The surface covered by this nanobody consisted of a helix and its neighboring loops on the DNA base-flipping protein of Escherichia coli. All structures described here were computed models, and all binding outcomes were predicted from them, not measured.

Target sequence: MLVSCAMRLHSGVFPDYAEKLPQEEKMEKEDSFPQRVWQIVAAIPEGYVTTYGDVAKLAGSPRAARQVGGVLKRLPEGSTLPWHRVVNRHGTISLTGPDLQRQRQALLAEGVMVSGSGQIDLQRYRWNY

Starting nanobody: EVQLVESGGGLVQPGGSLRLSCAASGFTIDDYTRIGWVRRAPGKGEELVARLLIENGKTYYADSVKGRFTISADISKNTAYLQMNSLRVEDTAVYYCARIERAYPGSPYYFIWGQGTLVTVSS

Predicted complex (target, then binder):
């Protein structure tokens, strides 16, 4: 059994998501770590960024920043998740080469200033959740 | 071939004005078109200064240029413009016109760049 009563669901931003419990059965399972990462990243507003560490903390696993990176790396083609809004703790894009340029352009299109090396001013652009 | 060719850059004194033009070829500026101006100052990264959604006329302006710059387009000439007023030394940059695209709805945007035109603001 599970933990469907875990209504301290303030670990992420709130899409307005209510648990749905069928009257005769009992179950909504808690979201997995990847699902919590998806929910948090989906909530990052356009024009803002956050860090892998912040996402990990909000997902309930504050030491799991590397695993956040893994979840985002495994997103399928066609994903609408705004993974480009996640950067490292120094405000730098961790990717290199063409991937660096793709993330830079995505952020630039949202009005985020980005240096050629992928540096972003976190004081200015960090999401205040 | 899709091309965007900027013109109208040059040397201007602080407080002056310039109008940049962006002639598009290889595609038609239409209701599905999103056009922007990006600048790169010496030693700095890139900044989206203005963007126009042709479909509904909605604009975006960077805080650094609000009230001074105006983006527009003339569909009959297949050309976009950036009117730059009250120019300051910190506006000195190479200015690029760009078509802003995405591969599918909801995907991150990317840019198809023009060649750039230099604007120098100095006394």
């Amino acid at each position: 059994m599970l933990v469907s009563c875990a209504m301290r669901l303030h670990s992420g931003v709130f899409p307005d998501y209510a648990e749905k419990l069928p009257q005769e059965e009992k179950m909504e399972k808690e979201d997995s770590f990847p699902q919590r990462v998806w929910q948090i990243v989906a909530a990052i507003p356009e024009g803002y960024v956050t860090t892998y560490g912040d996402v990990a903390k909000l997902a309930g696993s504050p030491r799991a920043a590397r695993q956040v990176g893994g979840v985002l790396k495994r997103l399928p083609e066609g994903s609408t998740l705004p993974w480009h809004r996640v950067v490292n703790r120094h405000g730098t894009i961790s990717l290199t080469g063409p991937d660096l340029q793709r993330q830079r352009q995505a952020l630039l299109a949202e009005g985020v200033m980005v240096s050629g090396s992928g540096q972003i001013d976190l004081q200015r652009y960090r999401w205040n959740y | 071939e899709v091309q965007l060719v900027e013109s109208g850059g040059g040397l201007v004194q602080p407080g002056g004005s310039l109008r940049l033009s962006c002639a598009a070829s290889g595609f038609t500026i239409d209701d599905y078109t999103r056009i922007g101006w990006v600048r790169r100052a010496p030693g700095k990264g890139e900044e989206l200064v203005a963007r126009l959604l042709i479909e509904n006329g909605k604009t975006y302006y960077a805080d650094s240029v609000k009230g001074r710059f105006t983006i527009s387009a003339d569909i009959s000439k297949n050309t976009a413009y950036l009117q730059m007023n009250s120019l300051r030394v910190e506006d000195t940059a190479v200015y690029y016109c760009a078509r802003i695209e995405r591969a599918y709805p909801g995907s991150p945007y990317y840019f198809i760049w023009g060649q750039g035109t230099l604007v120098t603001v100095s006394s």

Residues are numbered sequentially along each chain, not by an antibody convention. At the start, the binder's framework residues V38, E46 and W113 rested on target L108, while its E47 met target M113 and its L48 met target A109. Binder E46 also formed a salt bridge with target R104. The binder's third variable loop, CDR3, reached from this helix to target G78, S79 and H84. Each design was made from and compared with the baseline, the best sequence so far.

Design 1 changed R to L at position 51 in CDR2, and G to S at 106 and F to I at 111 in CDR3. Taken together, these mutations were predicted to disfavor binding. Binder R51 had lacked a steady contact and G106 had grazed target T80, but F111 had lain against target Q105, L108 and A109. The variant had no reliable pose, so no one mutation could be blamed.

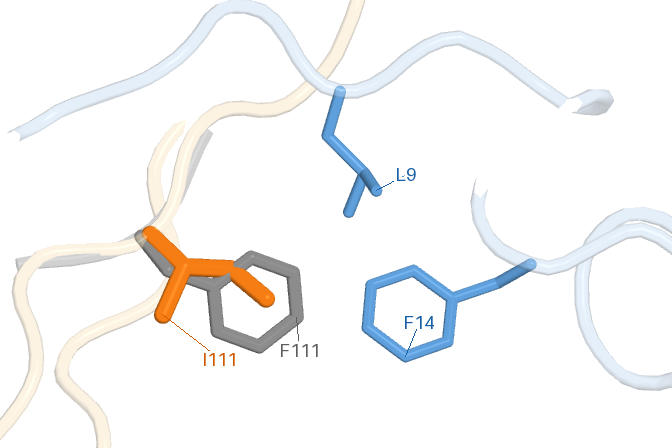
F to I at position 111 near target L9 and F14, with the old binder overlaid on the new pose, the old side chain gray, the new orange and target residues blue. Throughout, dashed lines are the polar contacts of just the one model drawn; the text follows the consensus of the predictions, so the two can differ.

Design 2, with E to G at position 101, Y to G at 104 and F to D at 111, was predicted to associate less readily than the baseline. Binder E101 had no stable partner, whereas Y104 had hydrogen-bonded to the backbone of target G78 and S79. Removing two contacting rings may have been costly, although the new contacts could not be established.

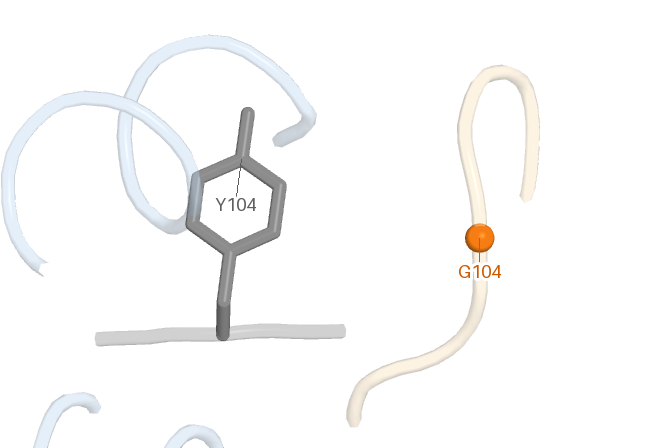
Y to G at position 104, with the old binder overlaid on the new pose and no target residue near enough to draw.

Given I to F at position 29, Y to S at 104 and F to D at 111, design 3 was expected to fall short of the baseline in binding. Binder I29, in CDR1, had made no lasting contact. The same two rings were removed, perhaps with nothing to compensate, and no dependable pose emerged.

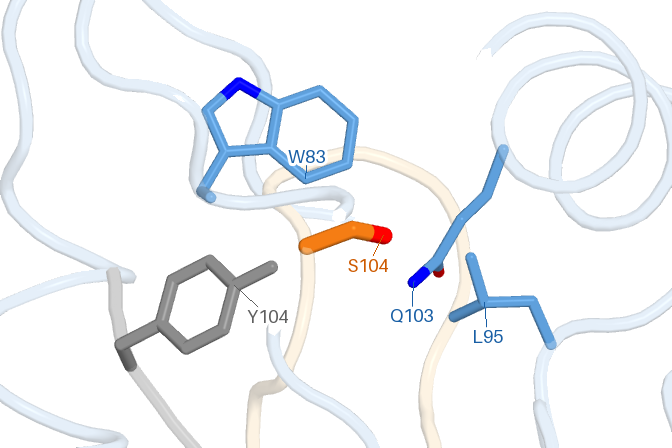
Y to S at position 104 near target W83, L95 and Q103, with the old binder overlaid on the new pose.

In design 4, swapping in Y to N at position 104, P to A at 108 and Y to Q at 109 impaired predicted binding. Besides the hydrogen bonds of binder Y104, this put at risk the packing of P108 on target H84 and Y109 on target A109. The smaller replacements offered less nonpolar surface, but their placement was uncertain.

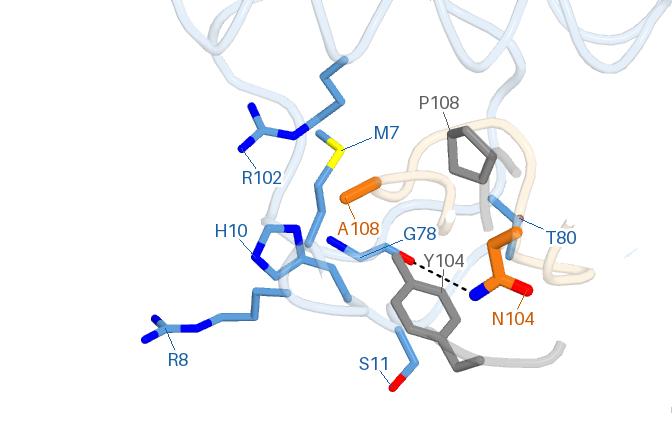
Y to N at position 104 and P to A at 108 near target residues including G78, T80 and R102, with the old binder overlaid.

Design 5, the A to D variant at position 103, was predicted to bind worse. The alanine had no steady contact and the variant could not be placed reliably, so contacts did not explain the result. The starting sequence remained the baseline.

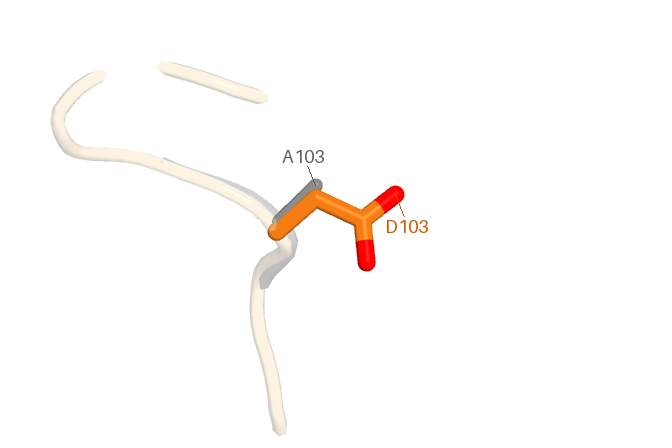
A to D at position 103, with no target residue near enough to draw.

Taken on its own, F to L at position 111 in design 6 was predicted to favor binding. Leucine kept the backbone hydrogen bond to target Q105 and the packing on Q105 and A109. It gave up target L108, while binder L48 gained contact with target G111. A smaller hydrophobic side chain may have let the framework settle closer. This design became the baseline.

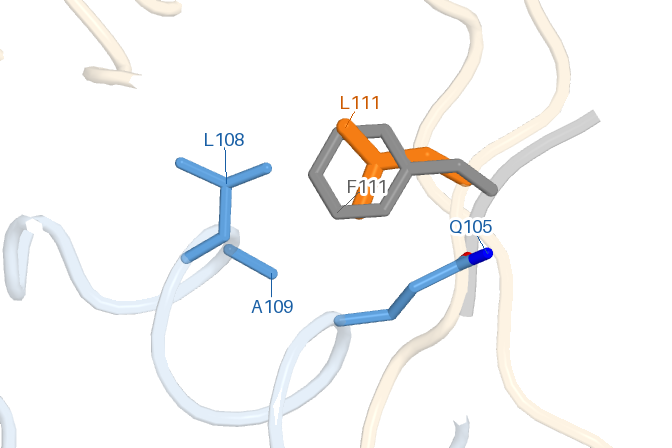
F to L at position 111 beside target Q105, L108 and A109.

Design 7, with S to I at position 107, was predicted to associate far less readily than the baseline. The serine had no consistent partner, and no trustworthy pose was found with isoleucine, leaving the large loss unexplained.

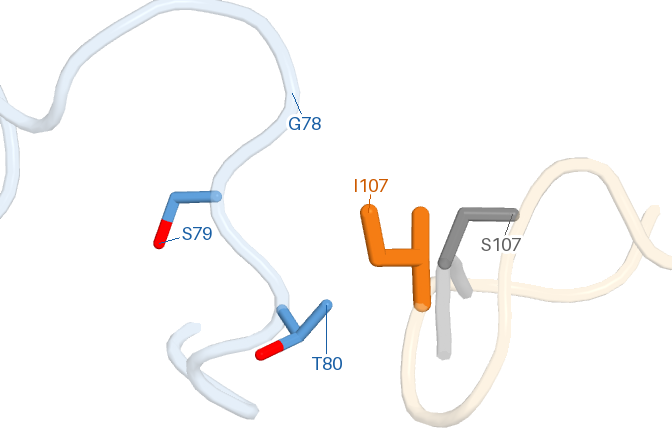
S to I at position 107 beside target G78, S79 and T80.

Given Y to G at position 104, Y to I at 110 and L to D at 111, design 8 was expected to fall far short of the baseline in binding. Binder Y110 had only brushed target Q105, but Y104 had held the target's loop and L111 its helix. Both holds may have been lost without replacement, though the new pose was unresolved.

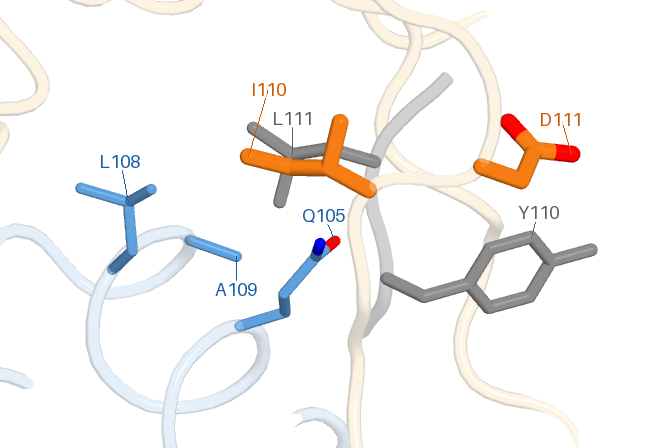
L to D at position 111 and Y to I at 110 beside target Q105, L108 and A109.

Swapped into the baseline, P to S at position 105 greatly impaired predicted binding in design 9. The proline had scarcely touched target T80, and the variant had no settled pose. Proline restricts the backbone, so it may have supported this particular form of CDR3.

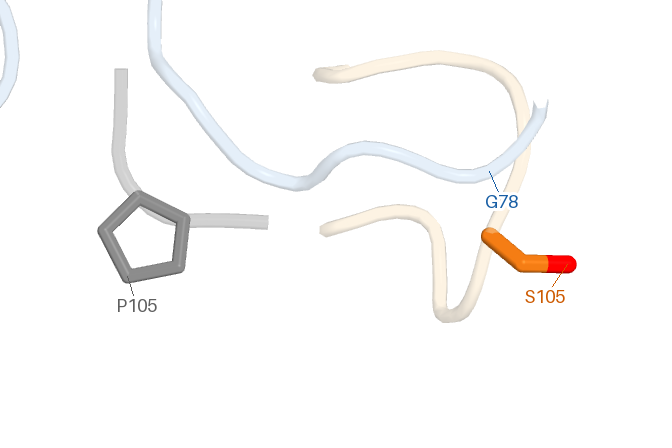
P to S at position 105 near target G78, with the old binder overlaid on the new pose.

Design 10, carrying Y to L at position 104, G to H at 106 and Y to M at 109, was predicted to bind worse. The original residues had met target G78 and S79, T80, and A109, respectively. A leucine side chain cannot hydrogen-bond as tyrosine does, but without a reliable pose the cause stayed open.

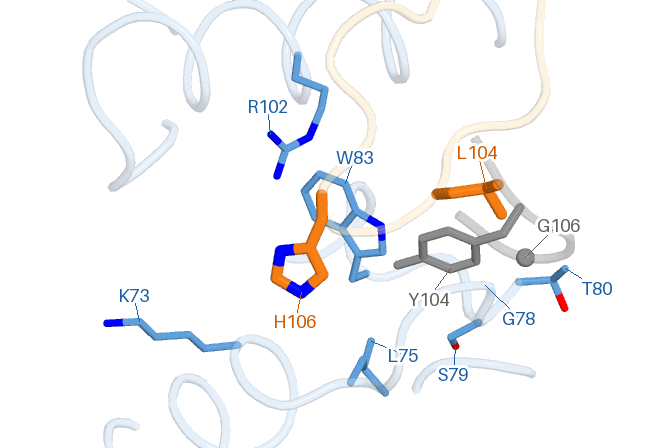
Y to L at position 104 and G to H at 106 near target residues including G78, S79, T80 and W83, with the old binder overlaid.

Taken together, I to M at position 100, Y to N at 104 and L to H at 111 in design 11 were predicted to disfavor binding strongly. Binder I100 had merely grazed target A109. The other mutations may have disturbed the hydrogen bonds to the target's loop and the packing on its helix, though the new contacts were indeterminate.

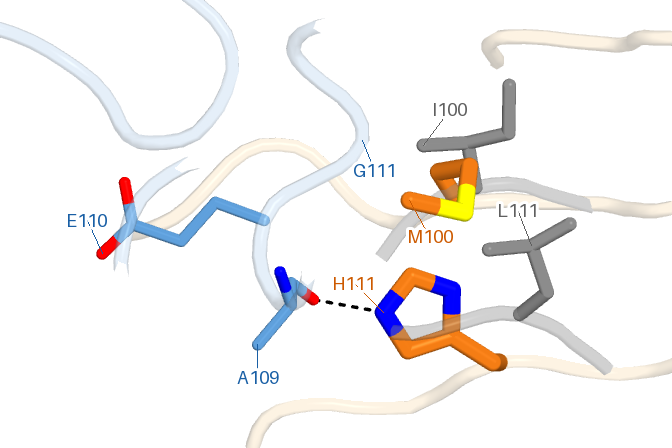
L to H at position 111 and I to M at 100 near target A109, E110 and G111, with the old binder overlaid.

Design 12, with Y to S at position 104, Y to F at 110 and L to D at 111, was predicted to associate more readily than the baseline, and replaced it. The pose shifted. Binder F110 packed against target L108 and A109, D111 had no steady contact, and S104 kept a hydrogen bond to the backbone of target G78. Binder R51 gained a salt bridge with target E46 and a hydrogen bond to the backbone of target A109, while binder G106 bonded backbone to backbone with target S79.

In exchange, binder Y109 and W113 lost their packing on the helix, and binder E46 lost a backbone hydrogen bond with target V114. Since S104 and D111 had also appeared in design 3, a plausible inference was that F110 took over the hydrophobic role of position 111, although this design did not isolate it.

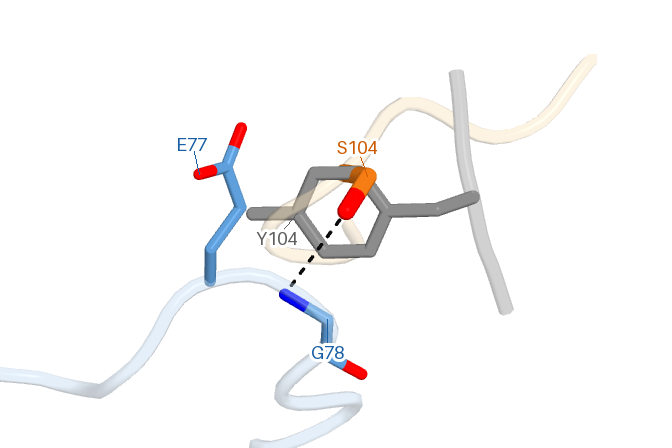
Y to S at position 104 near target E77 and G78, with the old binder overlaid on the new pose.

Given S to I at position 107, design 13 was expected to fall short of the new baseline in binding. Serine had rested on target H84, whereas isoleucine met target W83. New contacts appeared, including a salt bridge from binder R102 to target E46, but binder S104 and G106 lost their hydrogen bonds to target G78 and S79. Those losses may have outweighed the gains.

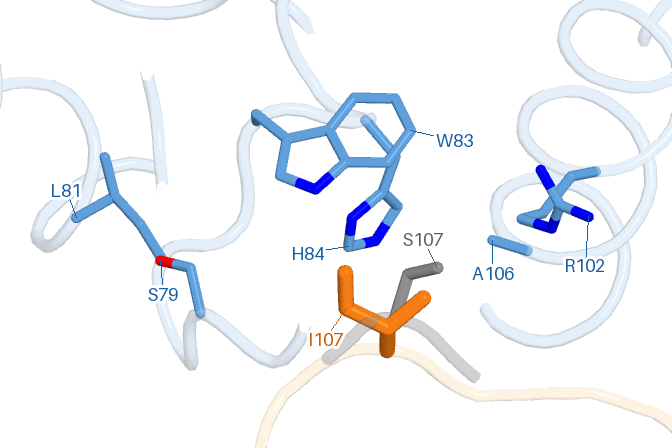
S to I at position 107 among target S79, L81, W83, H84, R102 and A106.

In design 14, swapping in S to R at position 104, P to S at 105 and P to L at 108 impaired predicted binding. Binder P108 had nestled among target H84, A106, A109 and E110, but leucine reached only A109. Binder positions 104 and 105 were left skimming the target's loop, G106 lost its hydrogen bond and S107 its packing, suggesting a looser fit of CDR3.

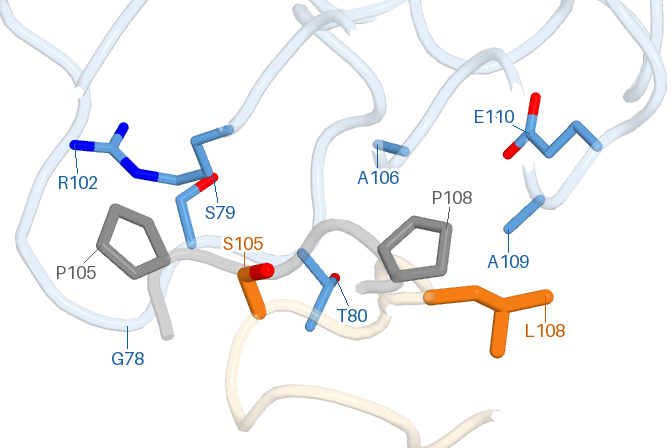
P to L at position 108 and P to S at 105 near target residues including S79, A106, A109 and E110.

Design 15, carrying E to A at position 101, A to D at 103 and P to G at 105, was predicted to bind better and became the baseline. Binder D103 formed a salt bridge with target R102, where alanine had made no steady contact, and position 101 still had no partner. G105 touched target S79 more lightly than proline had, while binder S104 and G106 lost their hydrogen bonds and S107 left target H84. The charge pair may have repaid these losses, but it was not tested alone here, and design 5 suggested that aspartate needed a suitable setting.

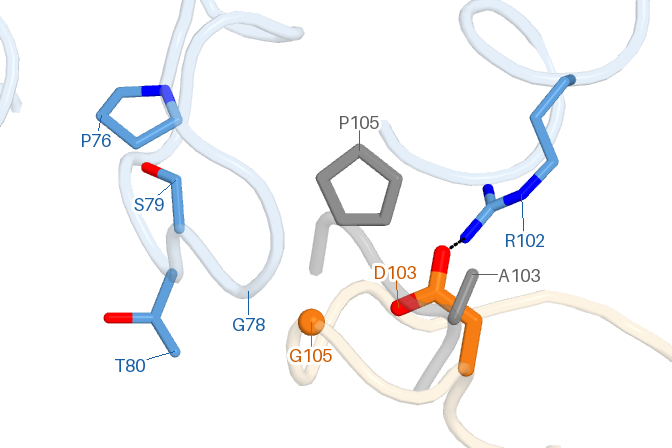
P to G at position 105 and A to D at 103 beside target P76, G78, S79, T80 and R102.

Taken together, L to A at position 53, D to S at 103 and G to S at 105 appeared binding-neutral in the prediction for design 16. Binder position 53 remained without a steady contact, and 105 still grazed target S79 and T80. The salt bridge to target R102 vanished, as did the packing of binder L48 on target L108, so neither seemed essential. The baseline was kept.

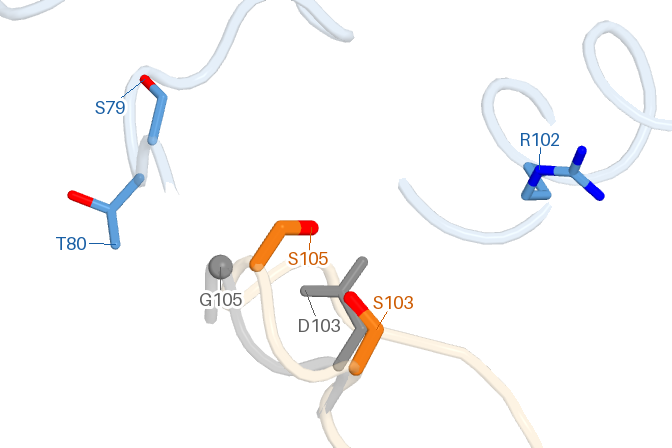
G to S at position 105 and D to S at 103 beside target S79, T80 and R102.

Design 17, with D to S at position 103, S to R at 104 and G to S at 105, was predicted to associate about as readily as the baseline, which again stood. The bridge to target R102 was lost, and binder R104, like the serine before it, found no stable partner. Possibly in compensation, binder S105 lay against target G78 and binder D63 formed a salt bridge with target R124.

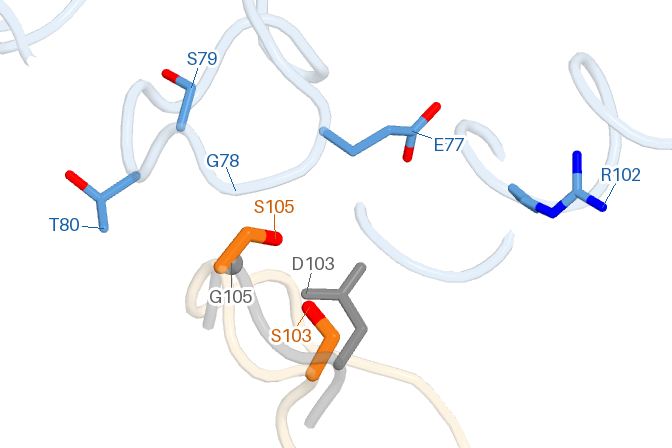
G to S at position 105 and D to S at 103 beside target E77, G78, S79, T80 and R102.

Given F to Y at position 110, design 18 was expected to fall far short of the baseline in binding. Binder F110 had covered target Q105, L108 and A109, with a backbone hydrogen bond to Q105, whereas the variant had no dependable pose. Tyrosine adds only a hydroxyl, which may have been costly to bury on this largely nonpolar patch. Earlier baselines had tolerated it while position 111 did the packing.

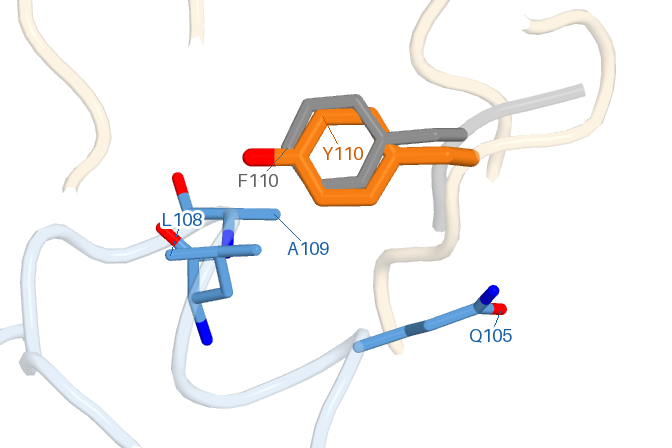
F to Y at position 110 beside target Q105, L108 and A109.

Swapped into the baseline, S to I at position 107 boosted predicted binding in design 19 and was kept. Serine's backbone hydrogen bond to target R102 gave way to isoleucine packing against the ring of target H84. The hydrogen bonds that this mutation had cost in design 13 were already gone, and glycine at binder position 105 may have helped the loop accommodate the branched side chain.

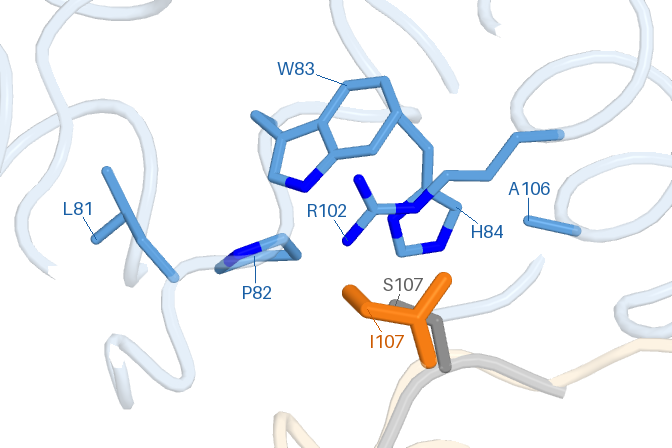
S to I at position 107 among target L81, P82, W83, H84, R102 and A106.

Design 19 was the best overall and was predicted to bind far better than the start. It differed only in CDR3, where it carried A101, D103, S104, G105, I107, F110 and D111.

Final sequence: EVQLVESGGGLVQPGGSLRLSCAASGFTIDDYTRIGWVRRAPGKGEELVARLLIENGKTYYADSVKGRFTISADISKNTAYLQMNSLRVEDTAVYYCARIARDSGGIPYFDIWGQGTLVTVSS

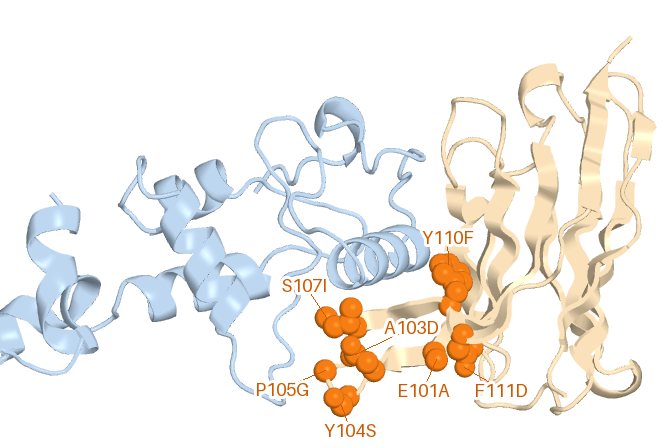
The whole final complex, with the target pale blue, the binder pale orange and side chains that differ from the start as orange spheres.

The predictions favored a binder that covered the target's helix around Q105, L108 and A109 with nonpolar side chains. In the final pose these were phenylalanine at binder position 110, a compact proline at 108, and framework V38 and L48, with isoleucine at 107 extending the cover to target H84. Binder E47 rested on target M113, and Y60 hydrogen-bonded to the backbone of target G111. Complementary charges surrounded this core: binder E46 with target R104, binder R51 with target E46, and the apparently replaceable binder D103 with target R102.

The predictions argued against a hydroxyl on the ring at position 110 in this pose, and against combinations that replaced P108 or made position 111 polar without phenylalanine at 110. Positions 103 to 105 accepted several side chains in the later designs. Isoleucine at 107 was favored only after the surrounding loop had changed, so a side chain had to be judged together with its neighbors and the pose they supported.